Minibinder design against an Aliidongia glutathione-specific gamma-glutamylcyclotransferase

The binder covers a mostly helical surface near the C-terminus of the target, a glutathione-specific gamma-glutamylcyclotransferase from Aliidongia. Two helical stretches and the loop between them present a mixture of nonpolar and charged side chains. All structures and binding outcomes here are computed, not measured.

Target sequence: MLWSEHASAPDALPVPEGDLWVFAYGSLMWDPGFPHEAILPAEVEGLTRAFCVRSEGHRGTVAAPGLVVGLLPGGRCRGLAIKADGRHKAATLDYLWRREMALADGYVPRRVIARLDDGRSIEALTFVADLEHAAYAGGLPVEEAARRIATATGQRGTNRDYFERTLAQLVRLGIEDLGLARLGQAIVALA

Starting binder, 65 residues: SDEEIDRLYQEAGDEIADRYEAYRNGDDPDGNGLSSNEAILAVVALVGIVDQLRRQEAAERRRQQ

Structure prediction before any mutation:
């Protein structure tokens, strides 16, 4: 997926007024793919990260789907607030739409309040799991989720590599995620 | 304190991620890289230790309140 500075924003995104902040909790943390002015640690209340969205392209196939991260209601989630380059707001919104809505099924856009570690609260755009979409895979037993992640492969590589990169980025950012750690333990326990 | 726990997590997490990336990228001249399974288990252990320390810190604060 390539960013283009000349693309225009789609009308469907719930865009915060002013500066465009994006809350990243998954692959956007290590691969934003758009020009940005700042990347800051942040937390969102009322949402939690989980491997709850089926992947039948990037990290799996239709016959052997993988799992990727989404945000679910409840709890809180630490991630990154990414301030988009203000000169390219519309192009960045188009890129995010194509990346998160047109090419990746199972997400809906949402405005959230992200609390930065410096004490500011900012309004950010993020993409949460669509609990009504066929790609929603929440509620899988941890052993089944682990089997899928350990074995699925898609166009961008193995689901296991995706999991490992996600976990590695979380530890680099000082983000504790007990659920993902438990999932990792289950993955390693497979013979 | 919570700040000390945060520092421990950050320092250990950086070390785990660095060693995993060295292994994954094939740039591991000292042989100190962590394979996929080793990195995952190291994170599991770290998160478990930090969770226990945070529970102890919270209990200590309640005793002092």

The binder's first helix runs past target Arg172 and the loop from Gly174 to Glu176. Its second lies across target Phe163, Leu167, Val171, Leu178, Ala181 and Val188. Each mutant is compared with the template, the best design up to that point, and every change is made in the binder.

Arg54→Asn is predicted to weaken binding greatly. In the second helix, Arg54 rests against target Glu176 and forms a salt bridge with it. Asparagine is shorter and neutral, so it cannot supply that charge pairing, and the mutant cannot be placed on the target with confidence.

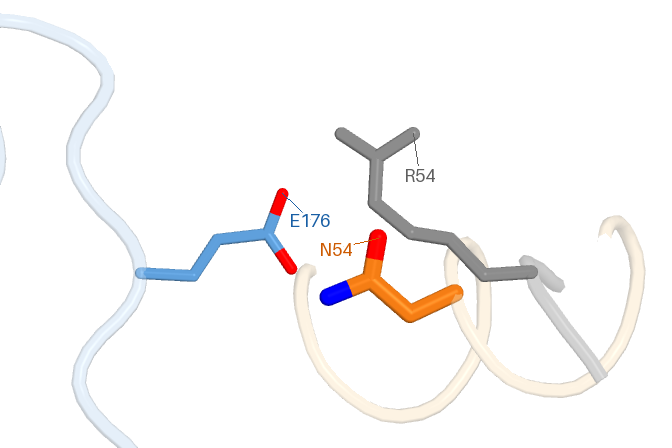
Arg54→Asn laid onto the template's pose near Glu176, with the old side chain gray, the new one orange and target residues blue. These views use one predicted model apiece and draw its polar contacts as dashes; the description keeps to bonds found in a majority of the models.

Ile40→Val ranks far lower. Ile40, in the second helix, sits against target Phe163, Glu164, Gly184 and Val188. Valine, one methylene smaller, keeps the other contacts but no longer reaches Phe163. This suggests that the pocket needs the full length of isoleucine.

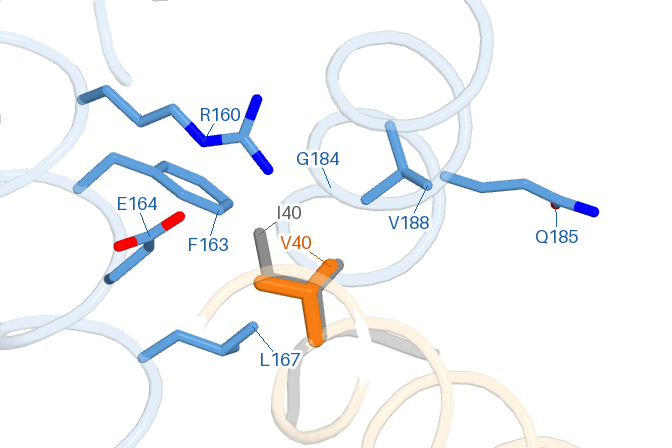
Ile40→Val among target residues including Phe163, Glu164, Gly184 and Val188.

With Gly13→Ile, predicted affinity falls steeply. Gly13, in the first helix, only grazes target Val171, and the isoleucine mutant yields no reliable model of the complex. A bulky, branched side chain may simply not fit where the helix passes the target.

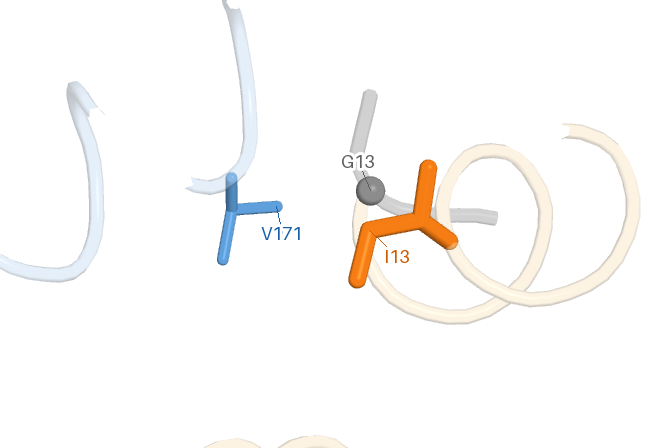
Gly13→Ile beside target Val171.

Arg54→His is far inferior by the score. The salt bridge and packing with target Glu176 again give way to an uncertain binding position. Histidine, like asparagine, is shorter than arginine and mostly uncharged at neutral pH, so both results point to a need for reach and positive charge.

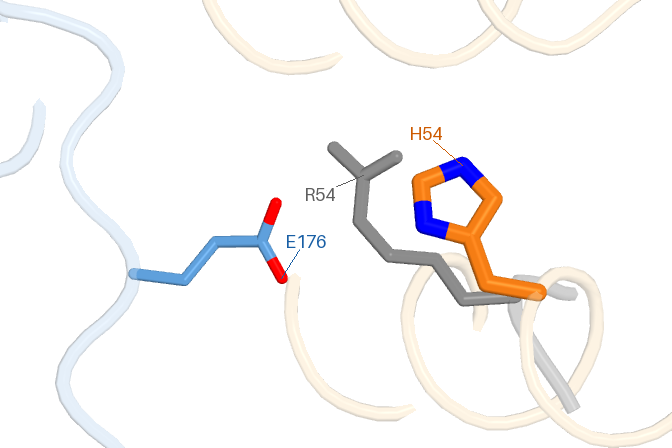
Arg54→His laid onto the template's pose near target Glu176.

Glu21→Thr is expected to hurt badly. From the first helix, Glu21 forms a salt bridge with target Arg172, and with threonine the prediction settles on no dependable arrangement. Losing the charge is a likely cause, though threonine's weaker preference for helices could contribute.

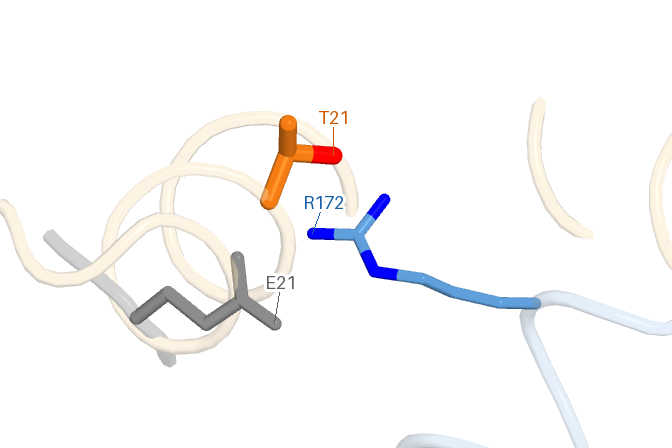
Glu21→Thr laid onto the template's pose near target Arg172.

Asp14→Asn ranks higher and becomes the template. The change swaps a carboxylate for a neutral amide of similar size in the first helix. Both side chains only brush target Arg172, so the contacts do not explain the gain.

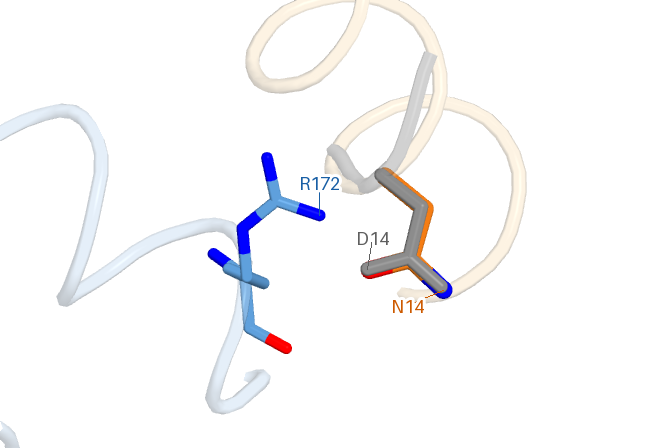
Asp14→Asn near target Arg172.

Tyr9→Arg is predicted to weaken binding sharply. Tyr9, in the first helix, lies against target Val171, Gly174, Ile175 and Glu176 and hydrogen-bonds to the Ile175 backbone. Arginine bonds to the Gly174 backbone instead and gains a salt bridge with Glu176, but leaves Val171 and Ile175. Elsewhere, binder Asp51 comes away from target Leu178, binder Ser36 loses a hydrogen bond to target Arg160, and binder Asp6 is no longer near Glu176. The new charge pair apparently cannot replace the ring's fit against the loop.

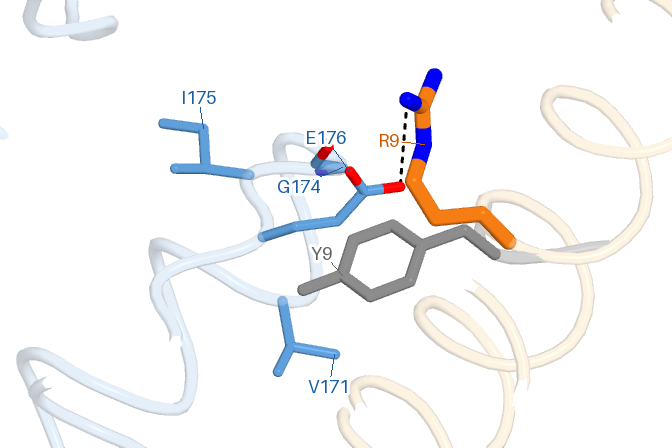
Tyr9→Arg with target Val171, Gly174, Ile175 and Glu176.

Predicted affinity falls a long way with Val44→Ile. Either side chain contacts target Ala181 and Gln185 from the second helix, but the mutant loses the hydrogen bond from binder Ser36 to target Arg160. The extra bulk may nudge the helix out of place, although the contacts hardly account for so large a drop.

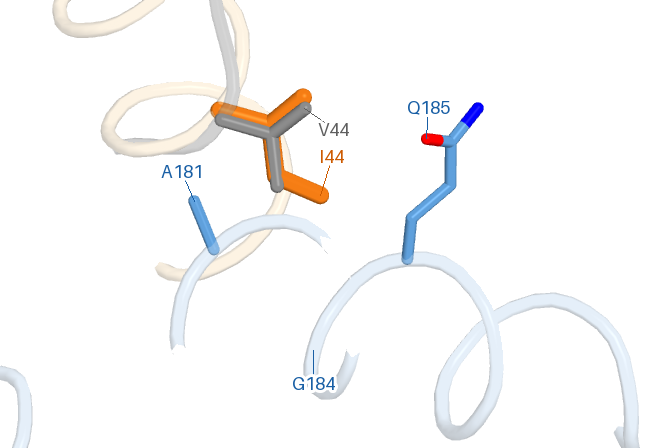
Val44→Ile facing target Ala181, Gly184 and Gln185.

Arg24→Phe is inferior by the score. Arg24, in the first helix, makes a salt bridge with target Asp161 and leans on target Arg165 despite their like charges. Phenylalanine removes that repulsion but also the bridge and the packing, keeping only a faint contact with Asp161. This charged edge seems a poor setting for a nonpolar ring.

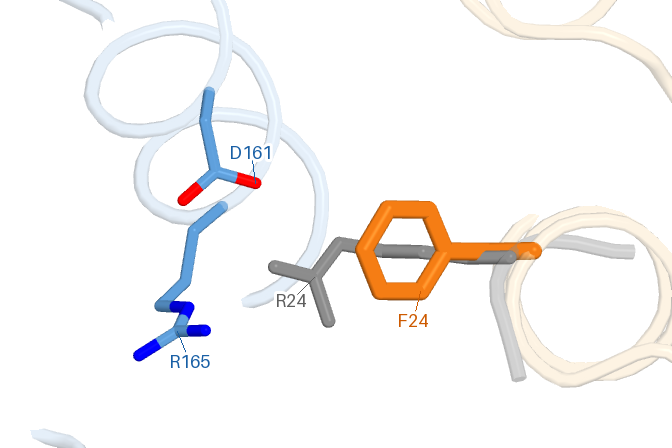
Arg24→Phe near target Asp161 and Arg165.

Ala39→Phe is predicted to strengthen binding and is carried forward into the template, alongside Asn14. Ala39, in the second helix, has no lasting contact with the target, whereas phenylalanine reaches Glu164, Leu167 and Ala168. The ring probably helps by covering nonpolar surface that alanine leaves open. The gain comes despite the loss of the bond between binder Ser36 and target Arg160, so that bond does not appear essential.

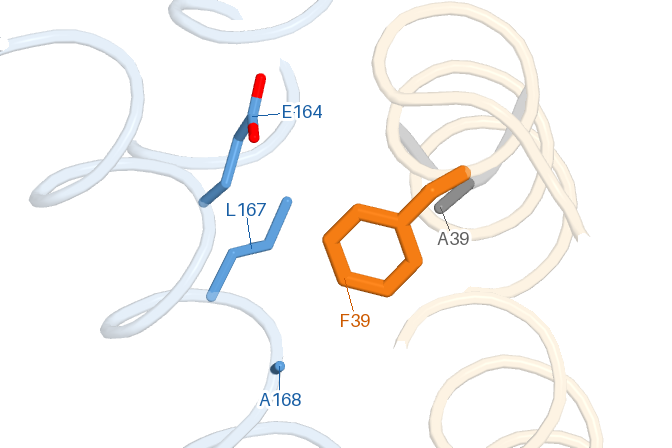
Ala39→Phe with target Glu164, Leu167 and Ala168.

Val50→Pro ranks lower. Proline still touches target Glu176, as valine does, but binder Tyr9 loses its hydrogen bond and packing with target Ile175, and binder Asp6 moves away from Glu176. Proline lacks the backbone NH that a helix relies on, so it may distort the second helix and shift how the first meets the loop.

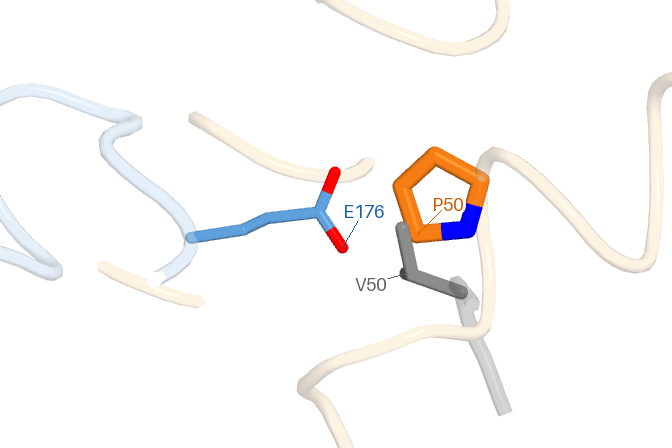
Val50→Pro beside target Glu176.

Asn37→Asp leaves predicted affinity about the same, and the template keeps asparagine. At this position in the second helix, a hydrogen bond to target Arg160 becomes a salt bridge, while contact with target Val188 persists. An exposed charge pair competes with water, which may be why it adds nothing evident.

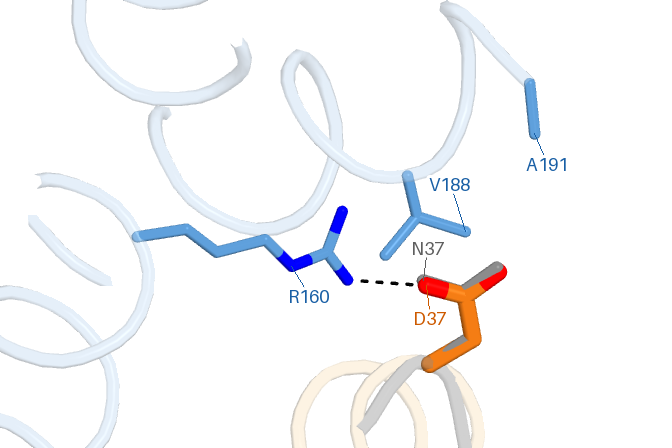
Asn37→Asp with target Arg160, Val188 and Ala191.

Val47→Leu ranks about level with the template and is not kept. Valine, in the second helix, touches target Leu178 and Ala181, while leucine holds on to Leu178 and exchanges Ala181 for Glu176. The longer side chain seems to move the packing without improving it.

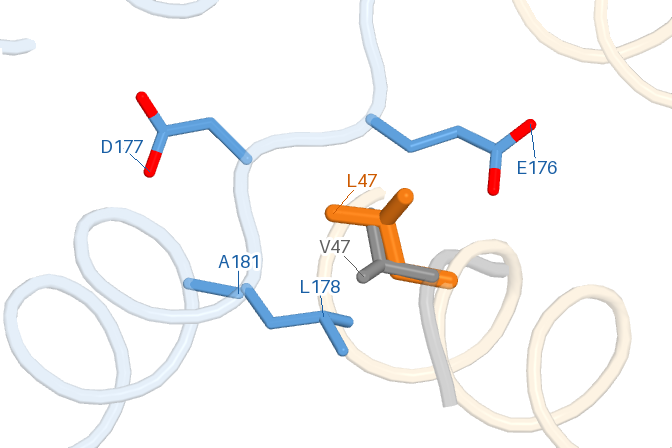
Val47→Leu among target Glu176, Asp177, Leu178 and Ala181.

Tyr9→Asp is expected to hurt. The packing along target Gly174 to Glu176 and the hydrogen bond to the Ile175 backbone disappear. Aspartate brings its own negative charge close to Glu176, although binder Asp6 no longer lies there. Since replacements of either charge lose ground, the missing tyrosine contacts are the likelier common cause.

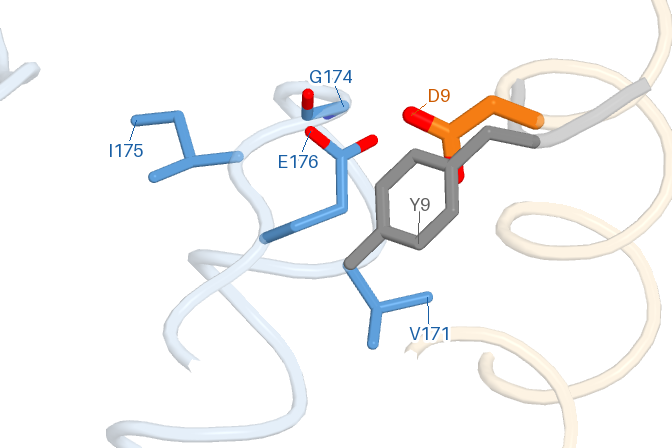
Tyr9→Asp with target Val171, Gly174, Ile175 and Glu176.

By the score, Tyr23→Arg is neither superior nor inferior, so tyrosine stays. Neither residue makes sustained contact with the target from this position in the first helix. The hydrogen bond from binder Ser36 to target Arg160 returns, with no clear benefit.

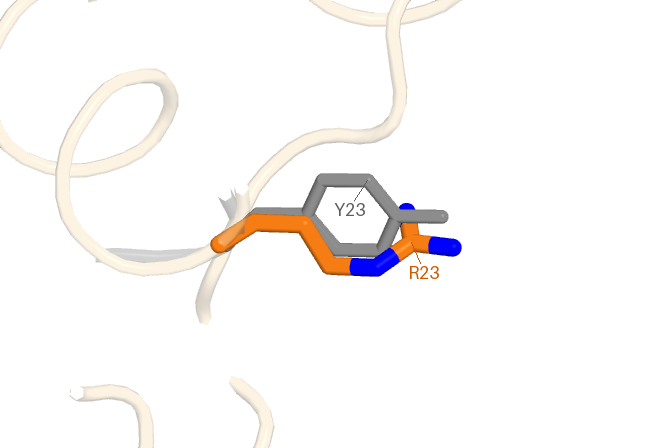
Tyr23→Arg, with no target residue close enough to be drawn.

Ala17→Leu is predicted to leave binding much as it is, and is not adopted. Alanine, in the first helix, touches target Arg172, and leucine extends that contact to Ala168 and Val171. However, binder Asp18 loses its salt bridge with Arg172, and binder Tyr20 and Phe39 stop packing against target Glu164. The gains and losses plausibly cancel.

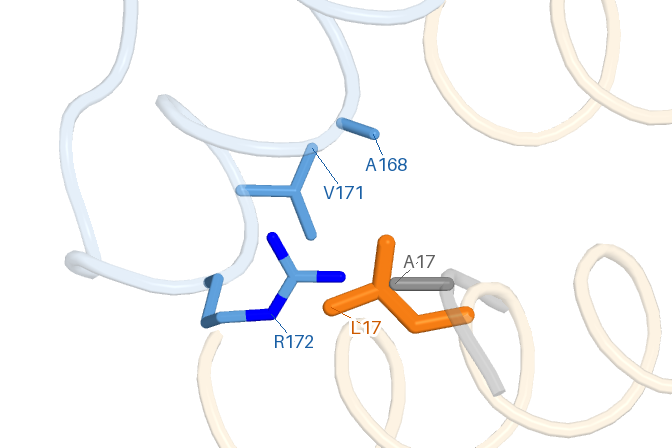
Ala17→Leu with target Ala168, Val171 and Arg172.

Arg55→Gln makes no clear difference to the ranking, and the template is unchanged. Neither side chain engages the target consistently from this position in the second helix. Unlike the charge on neighbouring Arg54, this one appears dispensable.

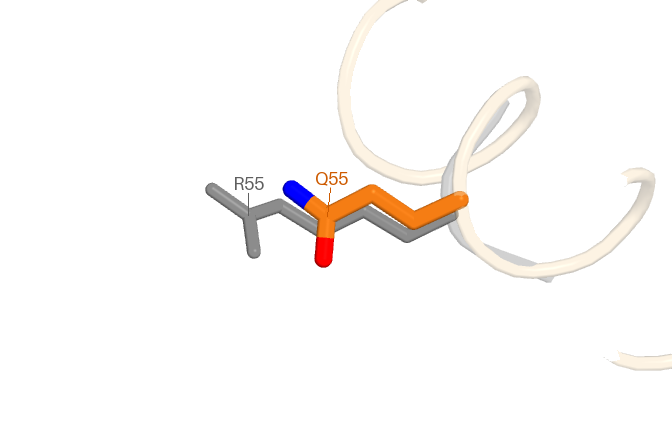
Arg55→Gln, with no target residue near enough to be shown.

The best design overall is Asp14→Asn/Ala39→Phe. It ranks far higher than the starting binder, and its interface is predicted with confidence.

Final binder sequence: SDEEIDRLYQEAGNEIADRYEAYRNGDDPDGNGLSSNEFILAVVALVGIVDQLRRQEAAERRRQQ

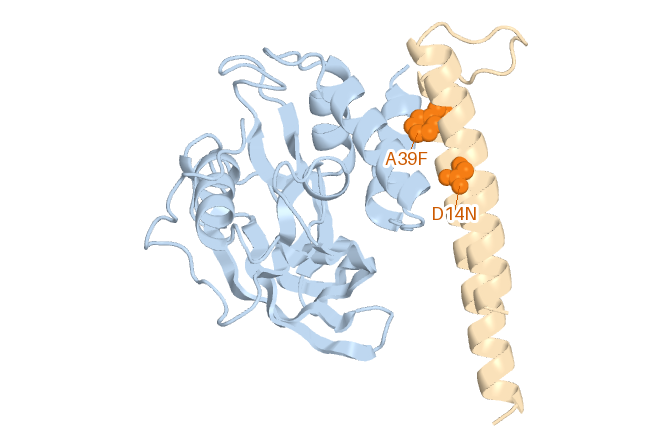
The whole final complex, with the target pale blue, the binder pale orange and the side chains changed at positions 14 and 39 as orange spheres.

For this target, the predictions favor a closely fitted nonpolar face on the binder's second helix. That means isoleucine at 40 to reach target Phe163, phenylalanine at 39 over target Leu167 and Ala168, and the compact valine at 44 against target Ala181 and Gln185. Position 47 accepts valine or leucine beside target Leu178. On the first helix, they favor tyrosine at 9 against the target loop, glycine over a bulky residue at 13, and asparagine over aspartate at 14.

Around that core, the predictions favor a long positive side chain at binder position 54 for target Glu176 and an acidic one at 21 for target Arg172. Arginine is preferred to phenylalanine at 24, although its salt bridge with target Asp161 is absent from the final model. Binder positions 17, 23, 37 and 55 tolerate the alternatives tried. The changes to avoid are shortening Ile40, adding bulk at 13 or 44, giving up the charges at 21 and 54, trading Tyr9 for a charged residue, and putting proline into the helix at 50.